# Nanobody design against a Hymenobacter DUF5675 protein

An isoleucine on one strand of the target, a DUF5675 family protein from Hymenobacter, offers both a hydrophobic side chain and a backbone available for hydrogen bonding. The starting nanobody gathers its CDR2 around it. All structures and binding effects here come from evaluating computer-built interfaces, not from measurement.

Target: MKTATLVVTRKWLSKKCTVGQLTLNGILFCYTLEDVVRKSGEAKVHSATAIPAGTYPVILNISNRFKKLMPLVQNVPGFAGVRIHPGNTAADTQGCLLVGLSKMQTNDKIYNSQAAYEQLMAKLVEFDRITLTIQ

Starting nanobody: QVQLQESGGGLVQPGGSLRLSCAASGRVFNIDSMSWFRQAPGKEREFVAVAEKAGDRTFYADSVQGRFTVSRDDAKNTVYLQMNSLKPEDTAVYYCAILIQLSPTDYRRYWGQGTQVTVSS

A model of the two together, with the target as the first chain:
């Protein structure tokens, strides 16, 4: 059984978005961008709130929105349809996890998101099981 | 344990057709999807087609859309790939895969051994 262990480490948290780093099986793969991480007791802002820290199963299935086979993050409390997909800024995320090959110095944008996404998908299709840890 | 057995590969001329089959046996409860991937020499494995149980949805890679049809027979735990209008670019080892939900938090993909498809004059 081949397992892909994805770990996102949230490093740059702001009132606009959350930028982090993604490792695949312990090896640095790319940057990430999520919506704002909200504290316990804060109201969730629909399509603008990062998912809770934790470990989640991930499957590859068809996205109705993108009409493609894409990663779906499962069992996220209070969230549905959380995907890993291309995008550059918080406005592109709509509650999802974005990936990119580089980041802006100010930590409010990532770049080369389509390329990062394609490279990640090429790896994920090789694995039998996928998990995502957000920390 | 889950075992997958592909069949139906072979040599075919450009423009020809082949039908691949893949039968799943063993512990095959809660099949979420059945799919086909392919890998040409020197290339990474790529997605070809998927038949999802939810909503009976099918989806295809752009490179095969309109030429390939995926279907499944749930009574036999079998997935098929009808490949029409074959091109030399379709030459690859074709793998079937199934995604099984073992528990609410545990999903696993199982792979077949692969079957060779060669499209050549």
């Amino acid at each position: 059984m081949k397992t892909a262990t994805l770990v996102v480490t949230r490093k740059w948290l702001s009132k606009k978005c959350t930028v982090g780093q993604l490792t695949l099986n312990g090896i640095l793969f790319c940057y990430t961008l999520e919506d704002v991480v909200r504290k316990s007791g804060e109201a969730k802002v629909h399509s603008a709130t990062a998912i809770p820290a934790g470990t989640y199963p991930v499957i590859l299935n068809i996205s109705n929105r993108f009409k493609k086979l894409m990663p779906l993050v499962q069992n996220v409390p209070g969230f549905a349809g959380v995907r890993i997909h291309p995008g550059n800024t918080a406005a592109d995320t709509q509650g999802c996890l974005l990936v990119g090959l580089s980041k802006m110095q100010t930590n409010d944008k990532i770049y080369n998101s389509q390329a990062a996404y394609e490279q990640l998908m090429a790896k994920l299709v090789e694995f039998d099981r996928i998990t995502l840890t957000i920390q | 344990q889950v075992q997958l057995q592909e069949s139906g590969g072979g040599l075919v001329q450009p423009g020809g057709s082949l039908r691949l089959s893949c039968a799943a046996s063993g512990r095959v409860f809660n099949i979420d999807s059945m799919s086909w991937f392919r890998q040409a020499p020197g290339k990474e494995r790529e997605f070809v087609a998927v038949a999802e149980k939810a909503g009976d949805r099918t989806f295809y890679a752009d490179s095969v859309q309109g030429r390939f049809t995926v279907s499944r027979d749930d009574a036999k735990n079998t997935v098929y790939l009808q490949m029409n209008s074959l091109k030399p670019e379709d030459t690859a080892v074709y793998y079937c895969a199934i995604l099984i939900q073992l528990s609410p938090t545990d999903y696993r993909r199982y792979w077949g051994q692969g079957t060779q498809v060669t499209v050549s004059s």

Numbering is sequential, not by an antibody scheme. Mutations are always in the nanobody, and each round is compared with the working design, the best so far.

## Round 1: Phe59→Leu

Phe59→Leu in CDR2 greatly improves the modelled interface and enters the working design. Phenylalanine lies against target Ile62, Lys67 and Lys68; leucine keeps these and also reaches Leu69. Its branched side chain probably fits better among the hydrophobic residues and lysine stems.

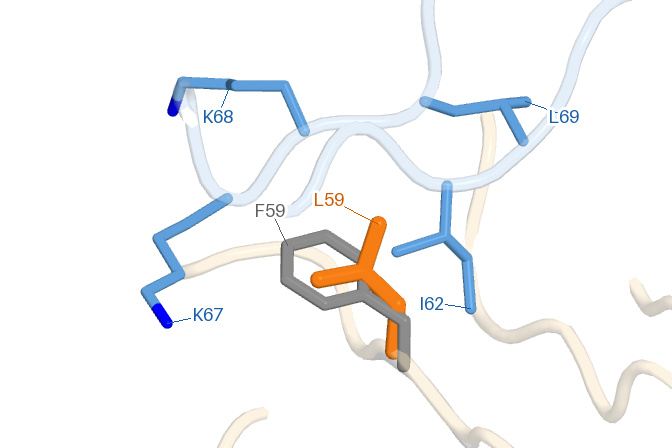
Phe59→Leu beside Ile62, Lys67, Lys68 and Leu69, with the old side chain gray, the new one orange and target residues blue. In every panel, a dashed line is a polar contact in that particular model; the text counts only contacts that most of the models share.

## Round 2: Leu59→Tyr

Leu59→Tyr is strongly disfavored by the calculation. The nanobody no longer has a reliable placement, so no new contacts can be read. A rigid ring tipped with a hydroxyl may suit this patch poorly.

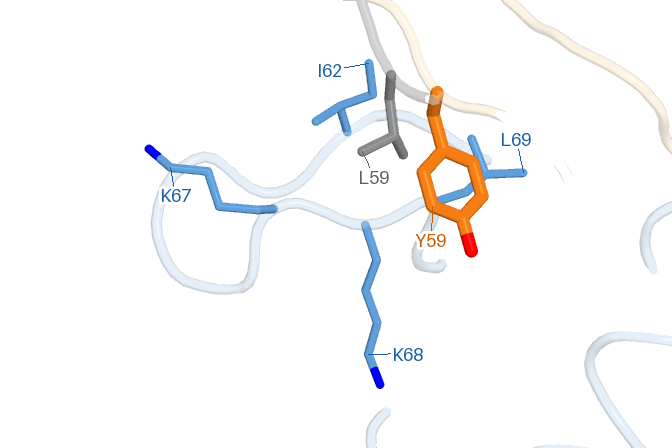
Leu59→Tyr with target Ile62, Lys67, Lys68 and Leu69.

## Round 3: Leu59→Phe and Arg109→Gln

Leu59→Phe with Arg109→Gln is predicted to diminish binding sharply. Arg109, in CDR3, hydrogen-bonds to the backbone of target Val125 and pairs backbone to backbone with Asp128. The mutant's placement is uncertain. Since the starting design docks with Phe59, losing arginine's long reach plausibly contributes.

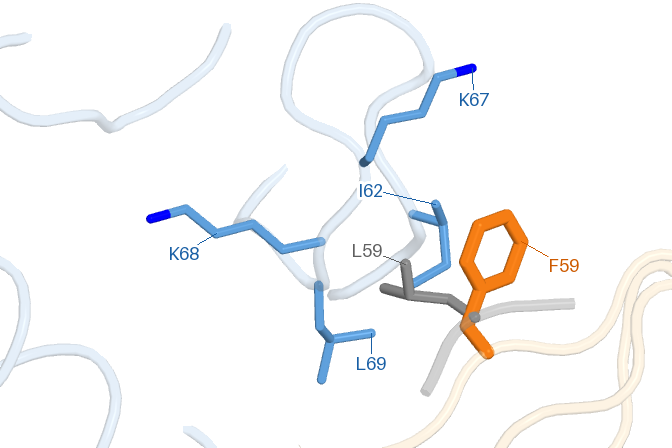
Leu59→Phe near target Ile62, Lys67, Lys68 and Leu69.

## Round 4: Asp32→Gln and Leu99→Pro

With Asp32→Gln in CDR1 and Leu99→Pro in CDR3, the modelled interface deteriorates badly. Leu99 rests on target Ile59 and Asp32 grazes it, but neither replacement holds a contact. Nanobody Arg57 also loses its bond to the target's Ile62 backbone. Proline may distort the loop, though its effect is not isolated.

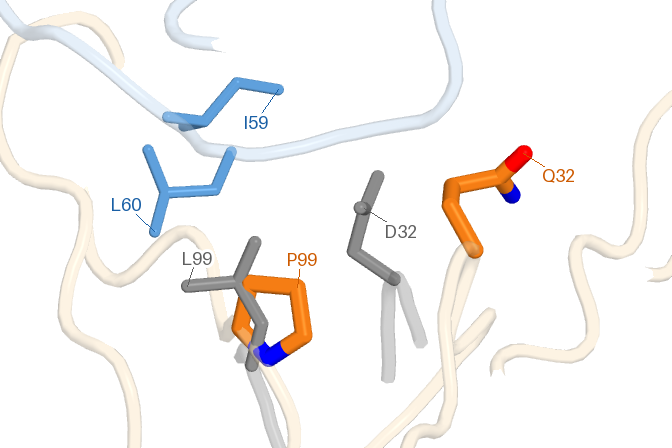
Leu99→Pro and Asp32→Gln with target Ile59 and Leu60.

## Round 5: Thr58→Leu

Thr58→Leu leaves predicted binding essentially unchanged and is not kept. Both CDR2 residues only skim target Ile62, so the added hydrophobic bulk seems to find little use. Neighboring Leu59 loses contact with target Lys67 at no evident cost.

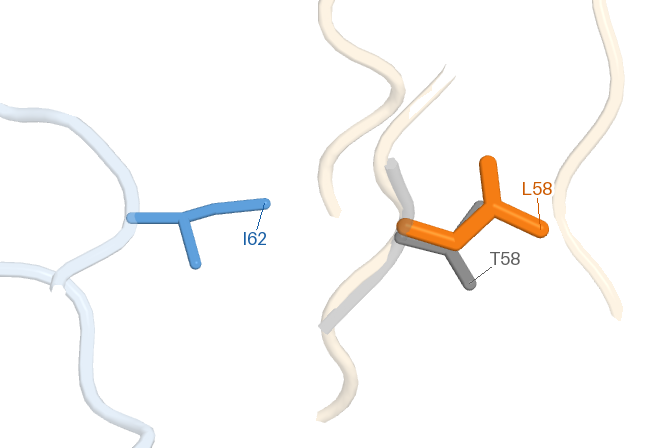
Thr58→Leu beside target Ile62.

## Round 6: Val50→Ile and Leu59→Phe

The calculation disfavors Val50→Ile combined with Leu59→Phe. In CDR2, Ile50 keeps valine's contact with target Ile62 and adds Leu69, while Phe59 gives up Leu69. Given round 1, the reversion could account for the decline, and reaching Leu69 from position 50 does not make up for it.

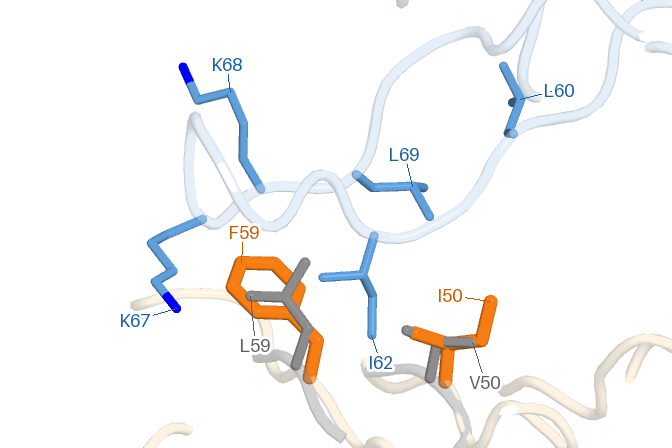
Leu59→Phe and Val50→Ile among target Leu60, Ile62, Lys67, Lys68 and Leu69.

## Round 7: Leu59→Trp and Arg108→Phe

Leu59→Trp with Arg108→Phe makes little difference to the calculation, and neither is retained. Trp59 covers target Ile62, Lys68 and Leu69 but misses Lys67. In CDR3, Phe108 keeps target Met1, adds Asp128 and Arg129, and removes a positive charge from beside Arg129.

Nanobody Phe47 and Val50 change partners, while Phe37 and Arg109 lose target Val125. Gains and losses may cancel, but a large ring at 59 can evidently be accommodated.

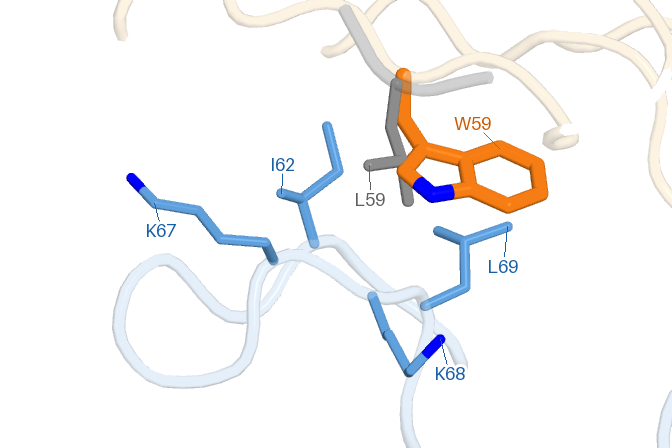
Leu59→Trp with target Ile62, Lys67, Lys68 and Leu69.

## Round 8: Arg57→Leu and Arg108→Met

The modelled interface holds level with Arg57→Leu and Arg108→Met, which are set aside. Arg57, in CDR2, hydrogen-bonds to target Asn64 and the Ile62 backbone, whereas leucine merely brushes them. Uncharged Met108 lies along target Met1, Asp128 and Arg129, perhaps offsetting that loss by relieving repulsion.

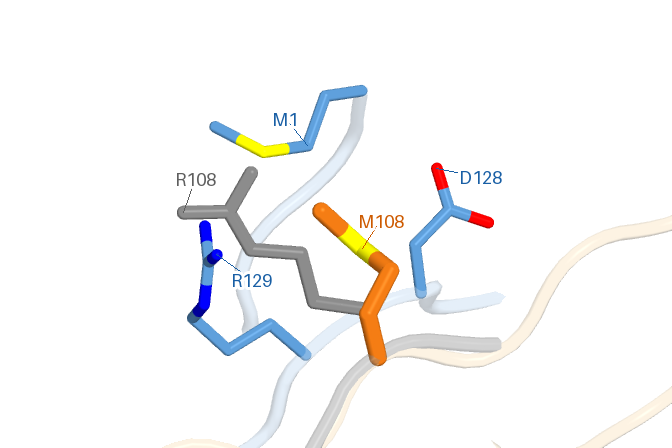
Arg108→Met near target Met1, Asp128 and Arg129.

## Round 9: Val28→Ile and Pro104→Lys

Val28→Ile and Pro104→Lys together are predicted to boost binding, and both join the working design. Position 28, in CDR1, has no persistent target contact with either residue. In CDR3, Lys104 keeps proline's backbone hydrogen bond to target Asn75. These contacts do not explain the gain.

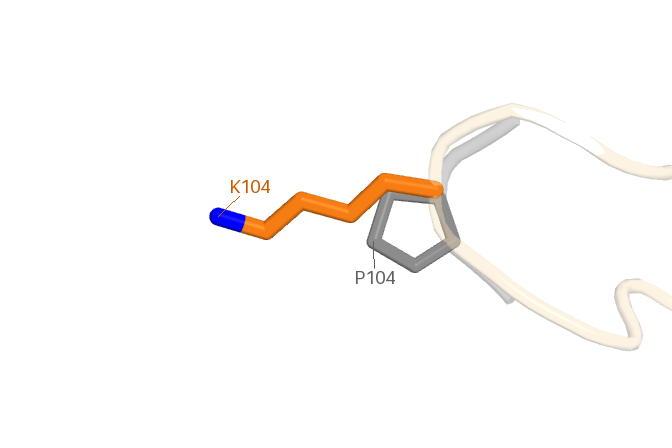
Pro104→Lys, with no target residue near enough to draw.

## Round 10: Val50→Leu

Val50→Leu is disfavored by the calculation. Like valine, leucine contacts only target Ile62. The larger side chain gains no partner and may fit the space less comfortably.

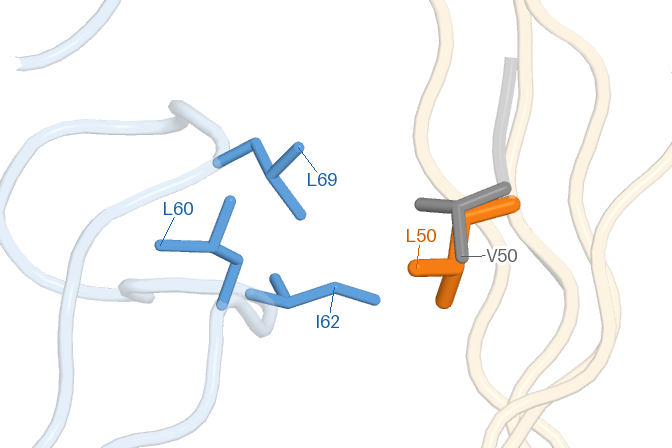
Val50→Leu with target Leu60, Ile62 and Leu69.

## Round 11: Arg57→Leu and Arg108→Tyr

Under Arg57→Leu and Arg108→Tyr, the modelled interface deteriorates markedly. Leu57 still touches target Ile62 but cannot make arginine's hydrogen bonds. Tyr108 keeps target Met1 and bonds to Asp128, and nanobody Glu52 gains contact with target Asn61. The lost bonds may matter, although round 8 tolerates Leu57 in a different background.

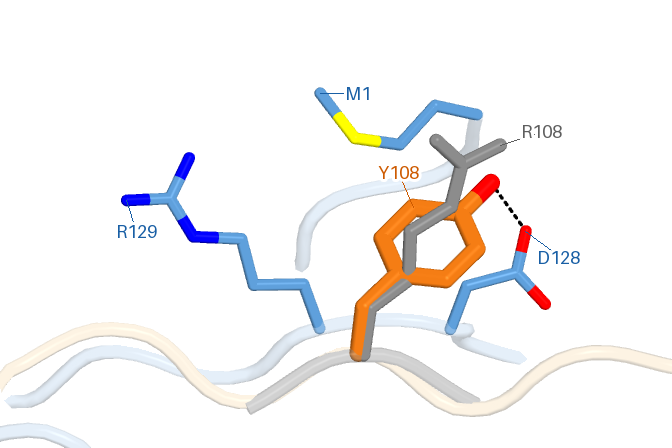
Arg108→Tyr beside target Met1, Asp128 and Arg129.

## Round 12: Asp32→Val and Arg108→Tyr

The calculation favors Asp32→Val with Arg108→Tyr, and both are carried forward. Val32, like aspartate, only grazes target Ile59. Tyr108 leaves target Met1 to lie against Asp128 and Arg129, hydrogen-bonding to Asp128. A neutral, polar ring plausibly suits this charged pair, but removing the charge at 32 may also help.

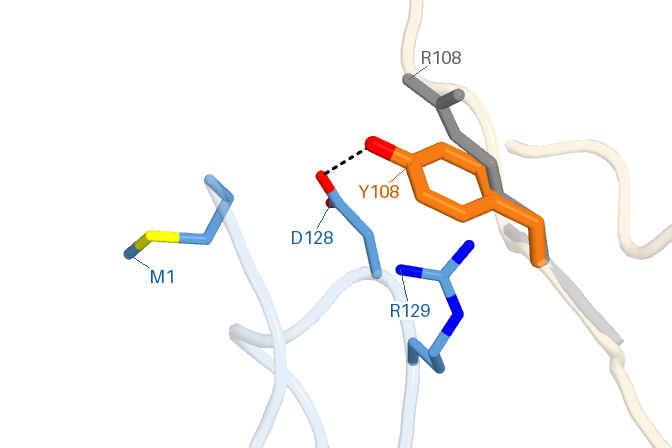
Arg108→Tyr with target Met1, Asp128 and Arg129.

## Round 13: Leu99→Met and Asp106→Glu

Leu99→Met plus Asp106→Glu is predicted to diminish binding. Met99 still meets target Ile59, and Glu106 preserves CDR3's salt bridge to target Arg129. The contacts show no cause, though both replacements are more flexible and may cost more to immobilize.

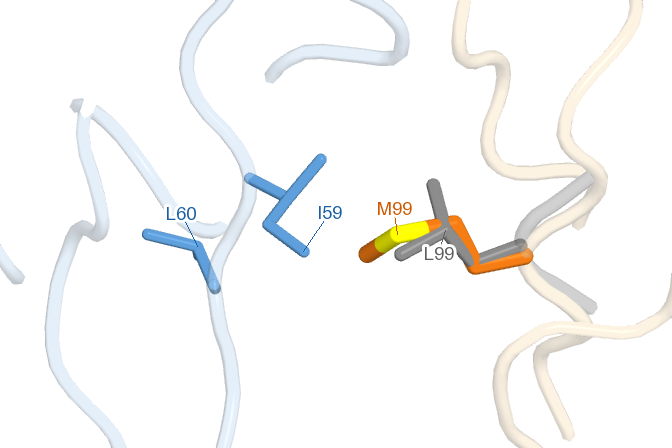
Leu99→Met near target Ile59 and Leu60.

## Round 14: Leu59→Thr and Tyr107→Val

Leu59→Thr with Tyr107→Val is heavily disfavored by the calculation. No dependable docking emerges. Tyr107, in CDR3, covers target Pro57, Ile59 and Gln74 and hydrogen-bonds to Gln74, a combination valine is unlikely to reproduce. Threonine likewise offers less hydrophobic surface than Leu59, so either could be responsible.

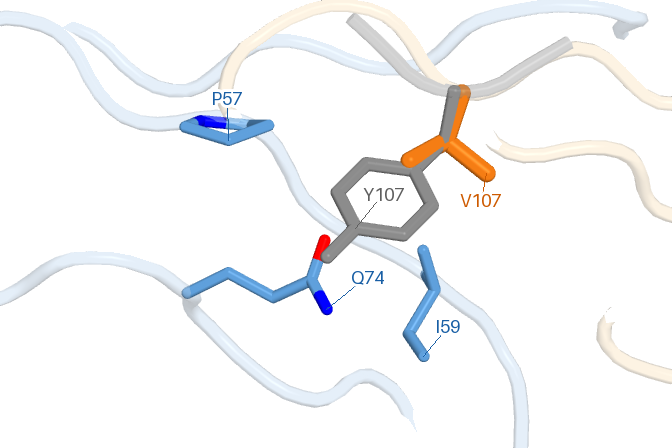
Tyr107→Val with target Pro57, Ile59 and Gln74.

## Round 15: Arg57→Ser and Tyr108→Arg

Arg57→Ser and Tyr108→Arg bring a steep deterioration of the modelled interface. The nanobody shifts, and neither new residue keeps a stable contact. Hydrogen bonds to target Ile62, Asn64 and Asp128 go with the old side chains, probably loosening CDR2 and CDR3 at once.

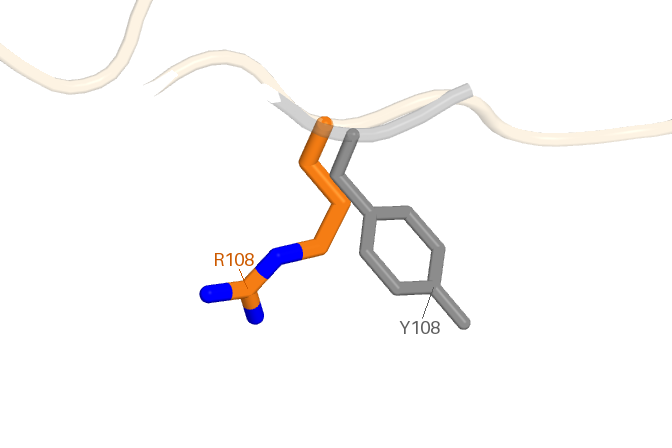
Tyr108→Arg, with the earlier nanobody superposed and no target residue near enough to draw.

## Round 16: Tyr107→His and Tyr108→Arg

Tyr107→His with Tyr108→Arg is predicted to diminish binding substantially. The smaller His107 retains target Ile59 and the bond to Gln74 but loses Pro57. Arg108 trades the Asp128 bond for contact with target Met1 and sits near Arg129 again. Reduced coverage and charge repulsion may both contribute.

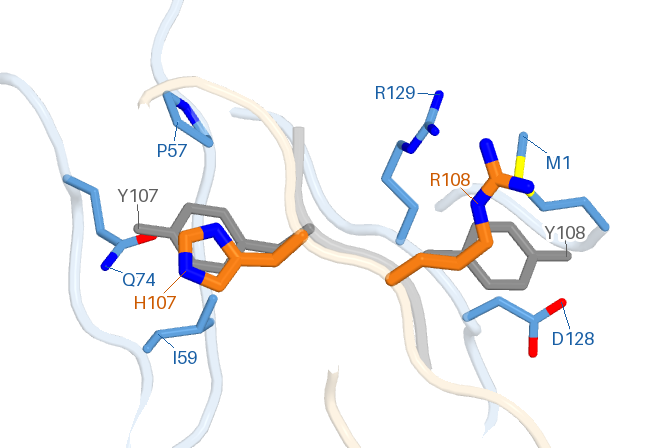
Tyr107→His and Tyr108→Arg among target Met1, Pro57, Ile59, Gln74, Asp128 and Arg129.

## Round 17: Thr58→Val and Leu99→Phe

The calculation strongly disfavors Thr58→Val with Leu99→Phe. Val58 still skims target Ile62, Phe99 still meets target Ile59, and nanobody Glu52 picks up target Asn61. These contacts leave the drop unexplained. Since position 58 tolerates leucine, an awkward ring at 99 is a reasonable but unproven suspect.

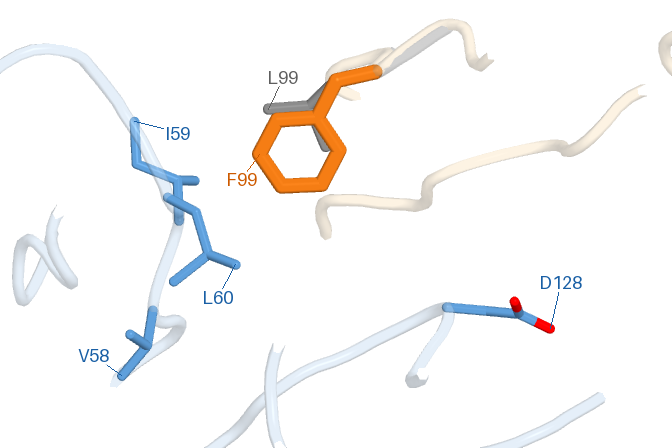
Leu99→Phe with target Val58, Ile59, Leu60 and Asp128.

## Round 18: Lys104→Leu

With Lys104→Leu, the modelled interface deteriorates severely. The backbone bond to target Asn75 fades to a glancing contact, the nanobody moves, and its Arg57 loses the bond to the target's Ile62 backbone. Proline and lysine both support the Asn75 bond, suggesting that loop placement matters more here than charge.

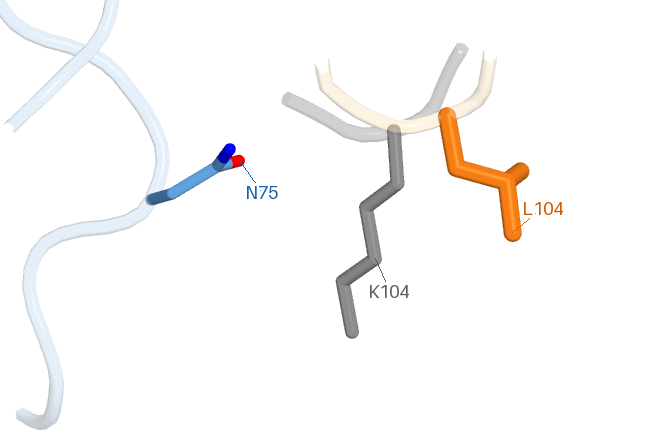
Lys104→Leu beside target Asn75.

## The resulting design

The best design comes from round 12 and carries Val28→Ile, Asp32→Val, Phe59→Leu, Pro104→Lys and Arg108→Tyr. Its interface is modelled with confidence, and it is predicted to bind far better than the start.

Final nanobody: QVQLQESGGGLVQPGGSLRLSCAASGRIFNIVSMSWFRQAPGKEREFVAVAEKAGDRTLYADSVQGRFTVSRDDAKNTVYLQMNSLKPEDTAVYYCAILIQLSKTDYYRYWGQGTQVTVSS

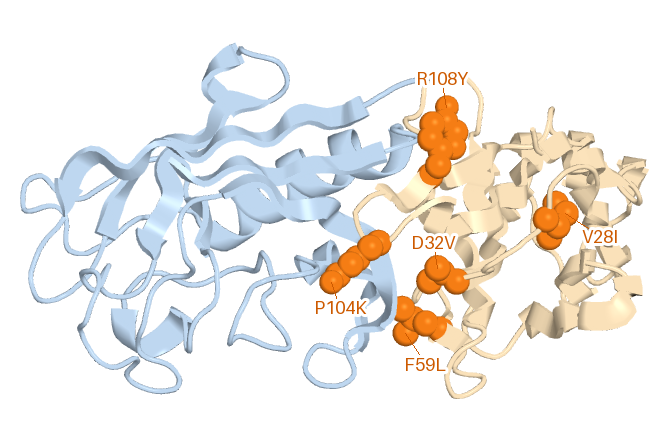
The final complex, with the target pale blue, the nanobody pale orange and side chains differing from the start as orange spheres.

## What the predictions favor

Around target Ile62 and Leu69, the predictions favor well-fitted aliphatic side chains: valine at nanobody position 50 and leucine at 59, the clearest single gain. Glu52 and Arg57 supply hydrogen bonds to the target's Ile62 backbone.

Across target Pro57, Ile59 and Gln74, they favor the nanobody's Leu99 and Tyr107, although alternatives appear only in paired mutations. Position 104 should preserve the backbone bond to target Asn75, as lysine does.

At target Asp128 and Arg129, the favored arrangement is an acid at 106, a neutral hydrogen-bonding ring at 108 and Arg109 reaching the target backbone. The framework's Phe37, Phe47 and Trp111, never varied, meet target Val125, Leu69 and Asp128 respectively.

The predictions argue against tyrosine or phenylalanine at 59 and leucine at 50 or 104. More tentatively, they discourage replacing Leu99, shrinking Tyr107, giving up Arg57's hydrogen bonds or placing a positive charge beside target Arg129.